Interviewer: What surface does the binder cover, and what are the starting sequences? The target is a bacterial GrpB family protein: MFETVSRIIGPYVREPVACRPHDPRSAEVARRVGEAVHHHLPETTVEHIGSTSVPGCEGKGVVDLMIPVTPEQLEPVKALLDALGFQKQVAPAGHEPWPESRPMRVGSLEHEGTRYNLHVHVIPAGSPEIEMQRRFRDRLREDPAHLEAYVARKREILAQGITNSGDYSEAKGPVIEVILKGSG

The starting minibinder is: MSLEELFNKFTDEELEFYVKLVKEAKDADKKGLAEELYGNPPDDMKWDLVFKIVYLKKKKQAKQ

Predicted complex (target, then binder):
Amino acid sequence: MFETVSRIIGPYVREPVACRPHDPRSAEVARRVGEAVHHHLPETTVEHIGSTSVPGCEGKGVVDLMIPVTPEQLEPVKALLDALGFQKQVAPAGHEPWPESRPMRVGSLEHEGTRYNLHVHVIPAGSPEIEMQRRFRDRLREDPAHLEAYVARKREILAQGITNSGDYSEAKGPVIEVILKGSG
Amino acid sequence: MSLEELFNKFTDEELEFYVKLVKEAKDADKKGLAEELYGNPPDDMKWDLVFKIVYLKKKKQAKQ
């Protein structure tokens, strides 16, 4: 196990879901977690993903992190996340958690008077999920037209009165496809 | 790499996991549990990708 590990990660705190403006401090929160992981496991990559990784992208405010791992890195990374204070995701009755071969850990970090909820996805290196996460994030960061199209489509769907989350996500499908395909 | 080429790199096991995850999220939504379990999925970028992966799987099946 790891000898000198500060438990900087607190409990994940469920909050009422709200659509929040982008918080630019999210990048520093992600960096602090990444530094803590890298300090103990220097060969590890920690990437900021999800809506908080894209300036101007509204969302829930959860800081999503991705850690690609080789087979040899999986158990050491899980052990370090536990030692830092992250908790295993608890699925409700009748649902299963993410598998331990591709786990998700939850927690929180206090930063400048605000507590930020964290999701950490530990993903086998070779999974196409890694490139899809990077591509979606990077294209929204790099091209204001893509970000505006994504935000505009979300607003359009809400104006239609769609309340089912699956229908909402499916209605975004065409704009997401354009973003993932790029110019062409 | 094209989106189709990237999608084709998922194993069948990975795809079946994502199909299950989408089904569970939709079931939770119908029971009013989606916010508790997954937050508010409609505004979360990571969920958009999960739903898109499942859409691509269904599109591939329809061609067969």

Designer: It covers a broad surface of helices, strands and loops, mixing hydrophobic patches with charged and polar side chains. Every structure and binding outcome here comes from computation, and none is measured. Each round mutates the best binder so far, called the parent.

Interviewer: What happens with E24F and M45L?

Designer: The modelled interface deteriorates sharply, and the variant has no reliable placement. In the parent, E24 on the second helix rests against target H95, while M45 on the third reaches among target G50, S51, F136, L140 and Y150. Branched leucine may fit there less well than flexible methionine, but either mutation could be responsible.

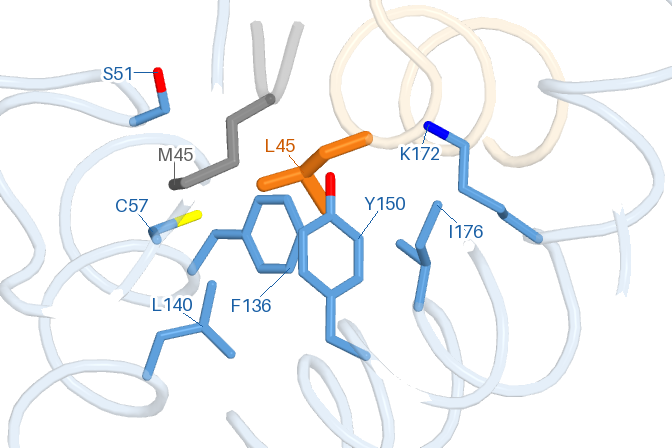
M45L overlaid on the parent's pose near target F136, L140 and Y150, with the old side chain gray, the new one orange and target residues blue. In every panel, a dashed line is a polar contact in that particular model; the text follows the consensus of the predictions, so the two can differ.

Interviewer: And D43E?

Designer: A large predicted loss, again without a trustworthy pose. The binder's loop residue D43 hydrogen-bonds to target Y168. Glutamate keeps the charge, so its extra length may be the difficulty in this parent.

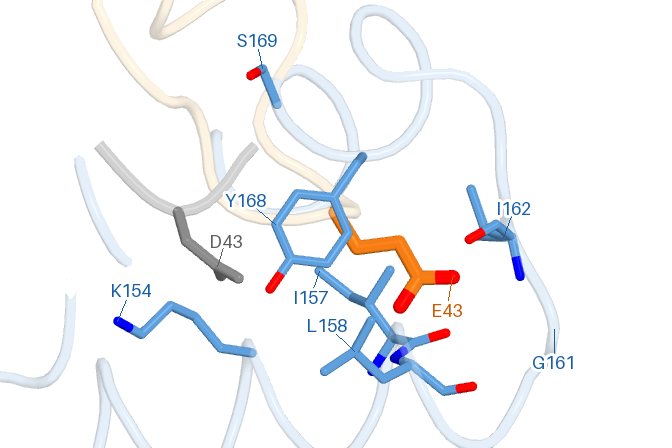
D43E overlaid on the parent's pose near target K154, L158 and Y168.

Interviewer: How does K20H fare?

Designer: It is predicted to be very damaging, leaving the binder's position uncertain. K20, on the second helix, forms a salt bridge with target E96. Histidine is shorter and mostly neutral, so it probably cannot maintain that pairing.

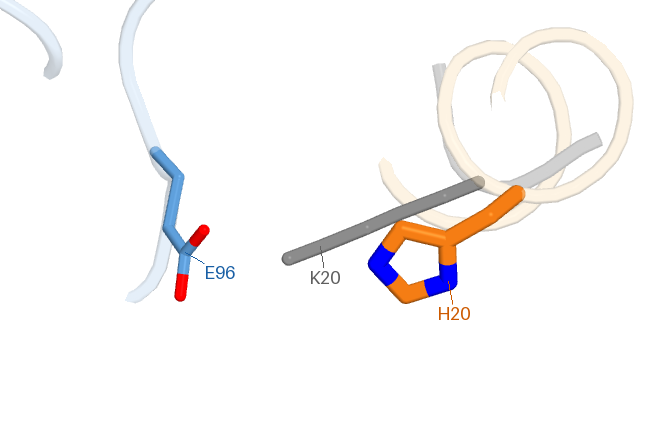
K20H overlaid on the parent's pose beside target E96.

Interviewer: What about D29E with D43Q?

Designer: They come out far behind in the prediction, with no dependable pose. Binder D29, on the second helix, hydrogen-bonds to target N164 and S165, and D43 to target Y168. Both replacements are longer and might misalign these bonds, though this round cannot separate them. The starting design remains the parent.

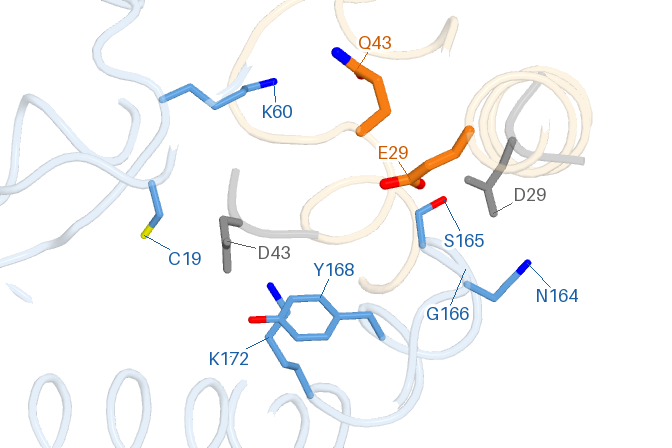
D43Q and D29E overlaid on the parent's pose near target N164, S165 and Y168.

Interviewer: What does Y38N do?

Designer: It is predicted to be advantageous, and becomes the parent. This loop tyrosine only grazes target K60 and H95, and asparagine only grazes target Q89 and M104. Binder D29 even loses its bond to target N164, so the contacts do not explain the gain.

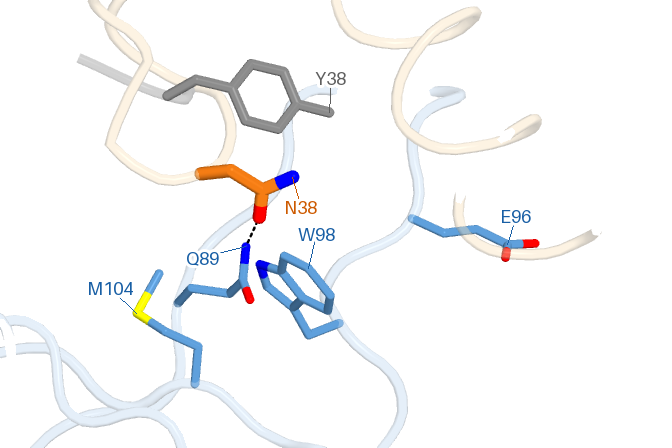
Y38N near target Q89 and M104, with the old binder overlaid on the new pose.

Interviewer: And Y55R?

Designer: The prediction is essentially unchanged, so it is not kept. On the third helix, tyrosine brushes target E177, while arginine brushes target E170. Binder K59 gains a salt bridge to E177, but binder K26 loses one to E170, and binder L49 loses some hydrophobic contact. These changes may offset each other.

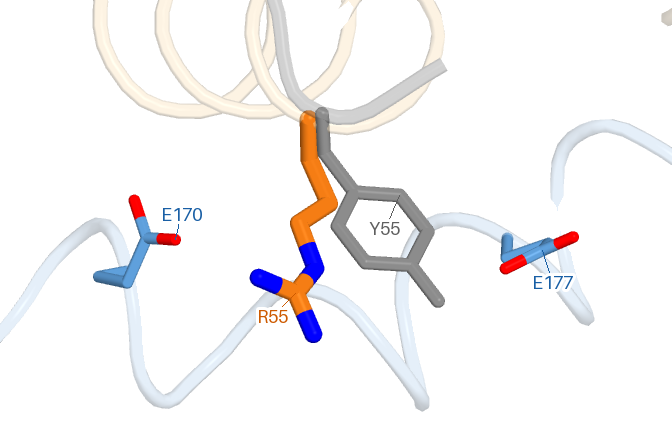
Y55R beside target E170 and E177.

Interviewer: How about L37Y together with K52F?

Designer: The modelled interface improves, and both carry forward. In the binder's loop, L37 touches target P92 and H95; tyrosine lies against target A91 and P92, with a backbone hydrogen bond to target R14. On the third helix, K52 gives up a salt bridge to target E177 and a hydrogen bond to target G173. Phenylalanine instead covers target G173, I176, E177 and L180. A ring plausibly suits that partly hydrophobic patch, but neither mutation can take the credit alone.

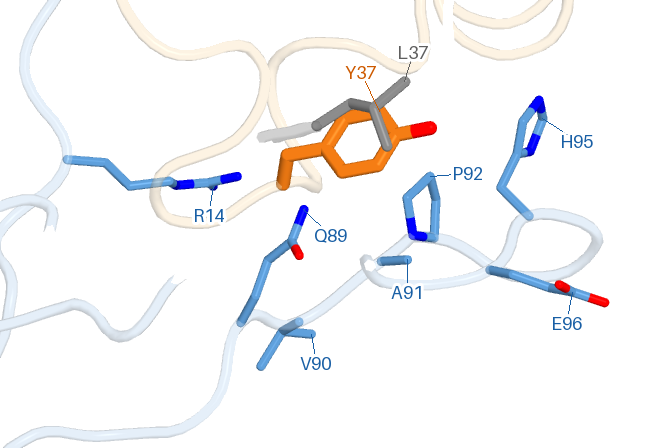
L37Y near target R14, A91, P92 and H95.

Interviewer: What comes of Y18N and K46R?

Designer: The pair is predicted to be tolerated, and the parent stays. On the second helix, Y18 hydrogen-bonds to target R102 and E129, whereas asparagine makes no lasting contact. On the third, arginine preserves lysine's salt bridge to E129 and its contacts with target W98 and H121. The tyrosine's bonds seem dispensable, at least alongside R46.

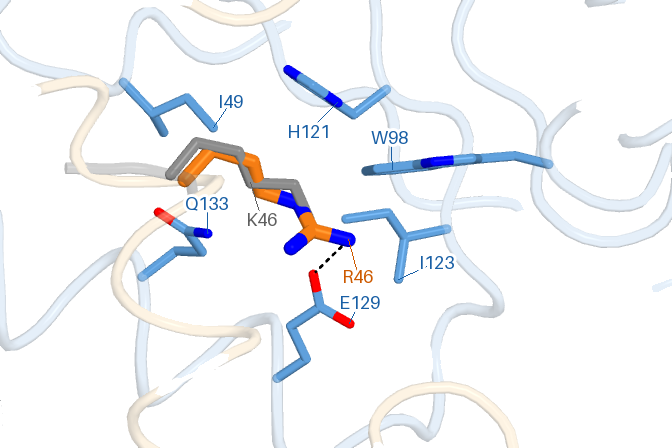
K46R among target W98, H121 and E129.

Interviewer: What does D29E do by itself?

Designer: It comes out level in the prediction and is not adopted. Like aspartate, glutamate hydrogen-bonds to target S165 and the backbone of target G166. That casts suspicion on D43Q in the earlier pair, although the parent has since changed.

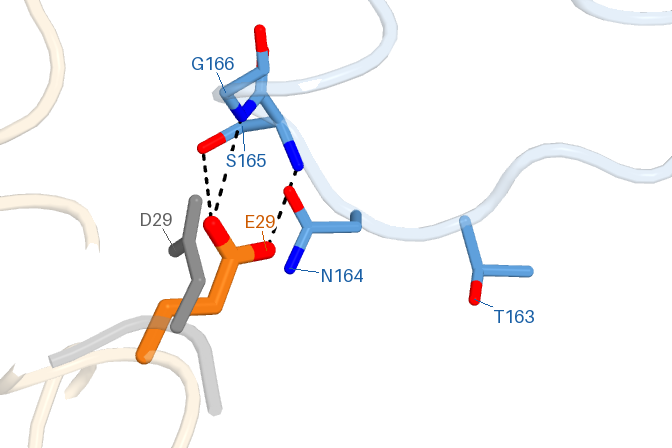
D29E beside target N164, S165 and G166.

Interviewer: And L33Q?

Designer: The modelled interaction holds steady, so leucine stays. Either side chain at this loop position leans on target P92, suggesting that the contact does not require a fully hydrophobic residue.

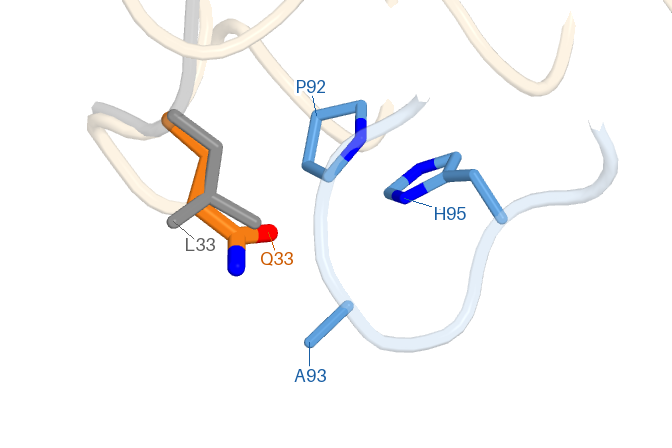
L33Q near target P92, A93 and H95.

Interviewer: What about L21Q with D43N?

Designer: There is no clear predicted change, and neither is kept. On the second helix, glutamine retains leucine's contact with target W98 and adds a hydrogen bond to it. D43, which now bonds to the backbone of target K60, becomes an asparagine that merely skims its surroundings. A gain could be masking a loss.

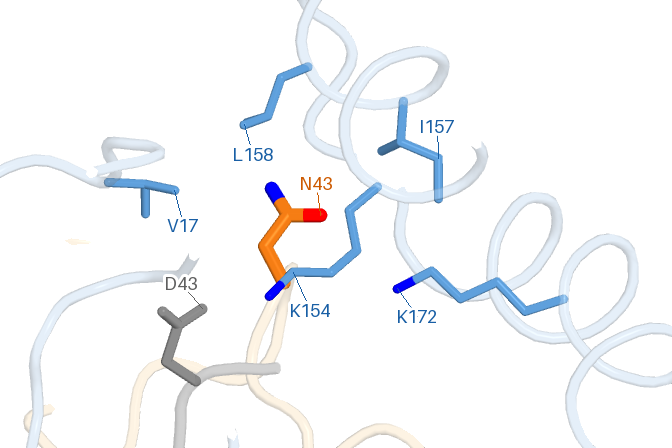
D43N near target V17, K154 and K172, with the old binder overlaid on the new pose.

Interviewer: How does the reversal N38Y fare?

Designer: It is predicted to be tolerated, though N38 stays. In this parent, asparagine touches target Y12, Q89 and V90 and hydrogen-bonds to the V90 backbone. Tyrosine loses all that, while binder E24 and D27 gain contacts with target H95, perhaps compensating. The earlier advantage of asparagine appears to depend on context.

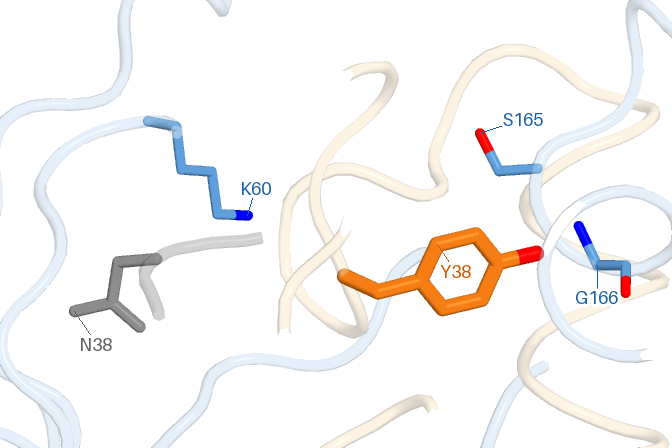
N38Y near target K60, S165 and G166, with the old binder overlaid on the new pose.

Interviewer: And A34E with N38D?

Designer: They finish about even with the parent in the prediction and are not retained. At loop position 34, alanine just reaches target R14, and glutamate just reaches target S165. D38 keeps the bonds to target V90 and adds a salt bridge to R14, so extra contacts need not bring a predicted gain.

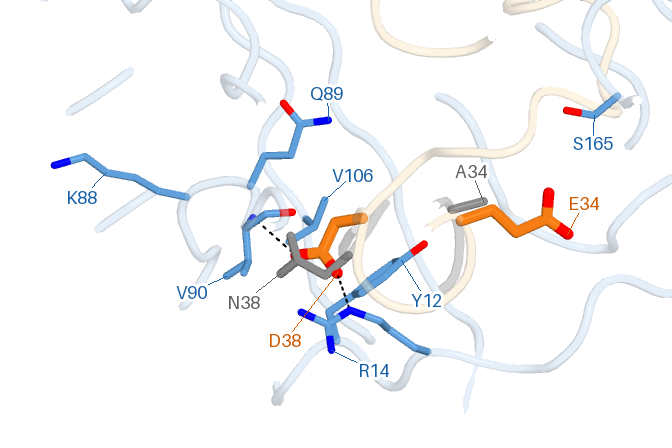
N38D and A34E near target R14, Q89, V90 and S165.

Interviewer: What happens with D43F?

Designer: The modelled interaction is about as strong as before, and aspartate stays. Phenylalanine trades the bond to target K60 for contact with target V17, A18, C19, G59 and L158. Since this large ring is accommodated, size alone cannot explain the earlier losses at binder position 43. The loop may sit differently in this parent.

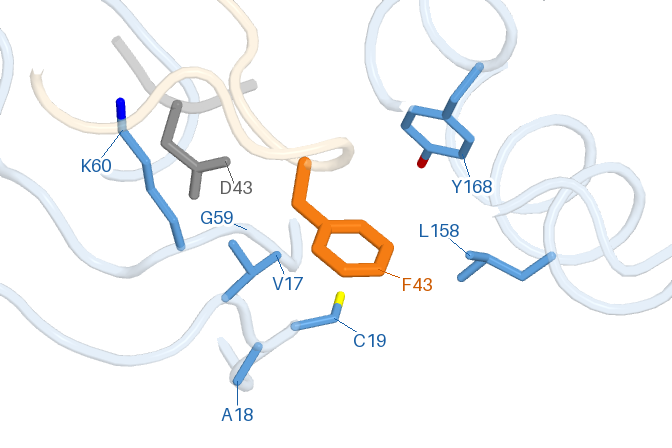
D43F near target V17, C19 and L158, with the old binder overlaid on the new pose.

Interviewer: How about L3R?

Designer: The modelled interaction gets weaker, so the parent stands. On the first helix, L3 nestles against target L180 and K181. Arginine forms a salt bridge with target E177 instead, while binder M1 loses its bond to target R135 and binder L6 loses contact with target P128 and E131. Leucine probably helps seat this helix.

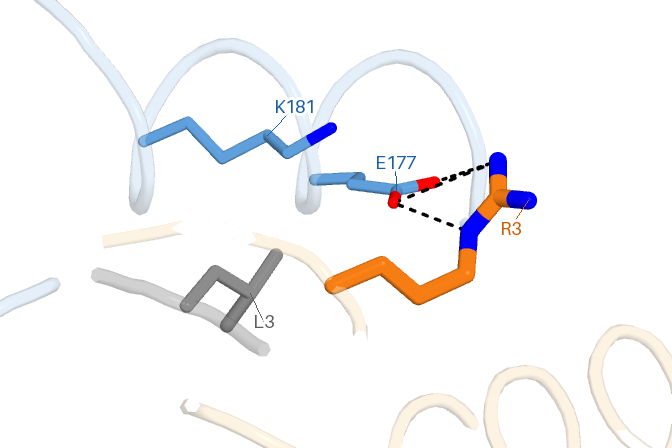
L3R near target E177 and K181, with the old binder overlaid on the new pose.

Interviewer: And A34E with G39D?

Designer: They come out ahead in the prediction and are kept. Loop residue G39 has only glancing contacts, but aspartate fits against target Y12, Q89 and V106 and hydrogen-bonds to target Q89 and H119. The backbones of both new residues bond to target R14, while binder D29 loses its bonds to target S165. Filling the space beside glycine is a plausible explanation, but G39D is never tested alone.

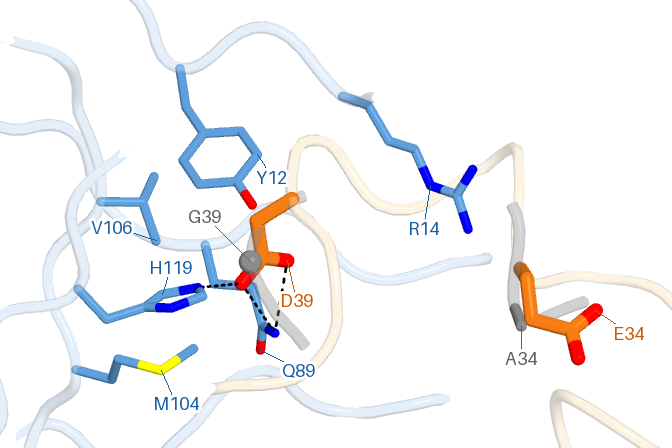
G39D and A34E near target Y12, R14, Q89 and H119.

Interviewer: Which design is best overall?

Designer: The one carrying A34E, L37Y, Y38N, G39D and K52F. It comes out far ahead of the start in the prediction, with a confidently modelled interface: MSLEELFNKFTDEELEFYVKLVKEAKDADKKGLEEEYNDNPPDDMKWDLVFFIVYLKKKKQAKQ

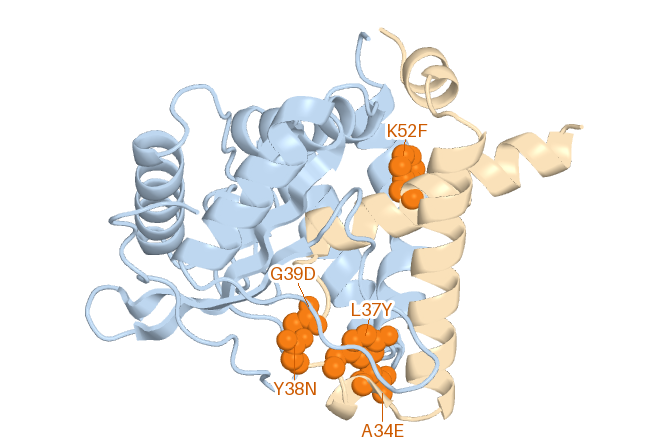
The whole final complex, with the target pale blue, the binder pale orange and side chains that differ from the start as orange spheres.

Interviewer: So what does this target want from a binder?

Designer: The predictions favor hydrophobic side chains against its helices: binder L3 by target L180, M45 among target F136, L140 and Y150, and F52 over target I176 and L180. They favor a long positive side chain at binder position 20, facing target E96. In the binder's loop, they favor aromatic Y37 against target P92, followed by small polar N38 and D39 bonding to target V90, Q89 and H119. Support for M45, F52, Y37 and D39 comes only from paired mutations.

Binder positions 29, 33 and 55 look more forgiving, while 38 and 43 depend on the parent. The predictions argue against shortening and neutralizing K20, trading L3's hydrophobic contact for a salt bridge, or assuming that a conservative mutation such as D43E is harmless.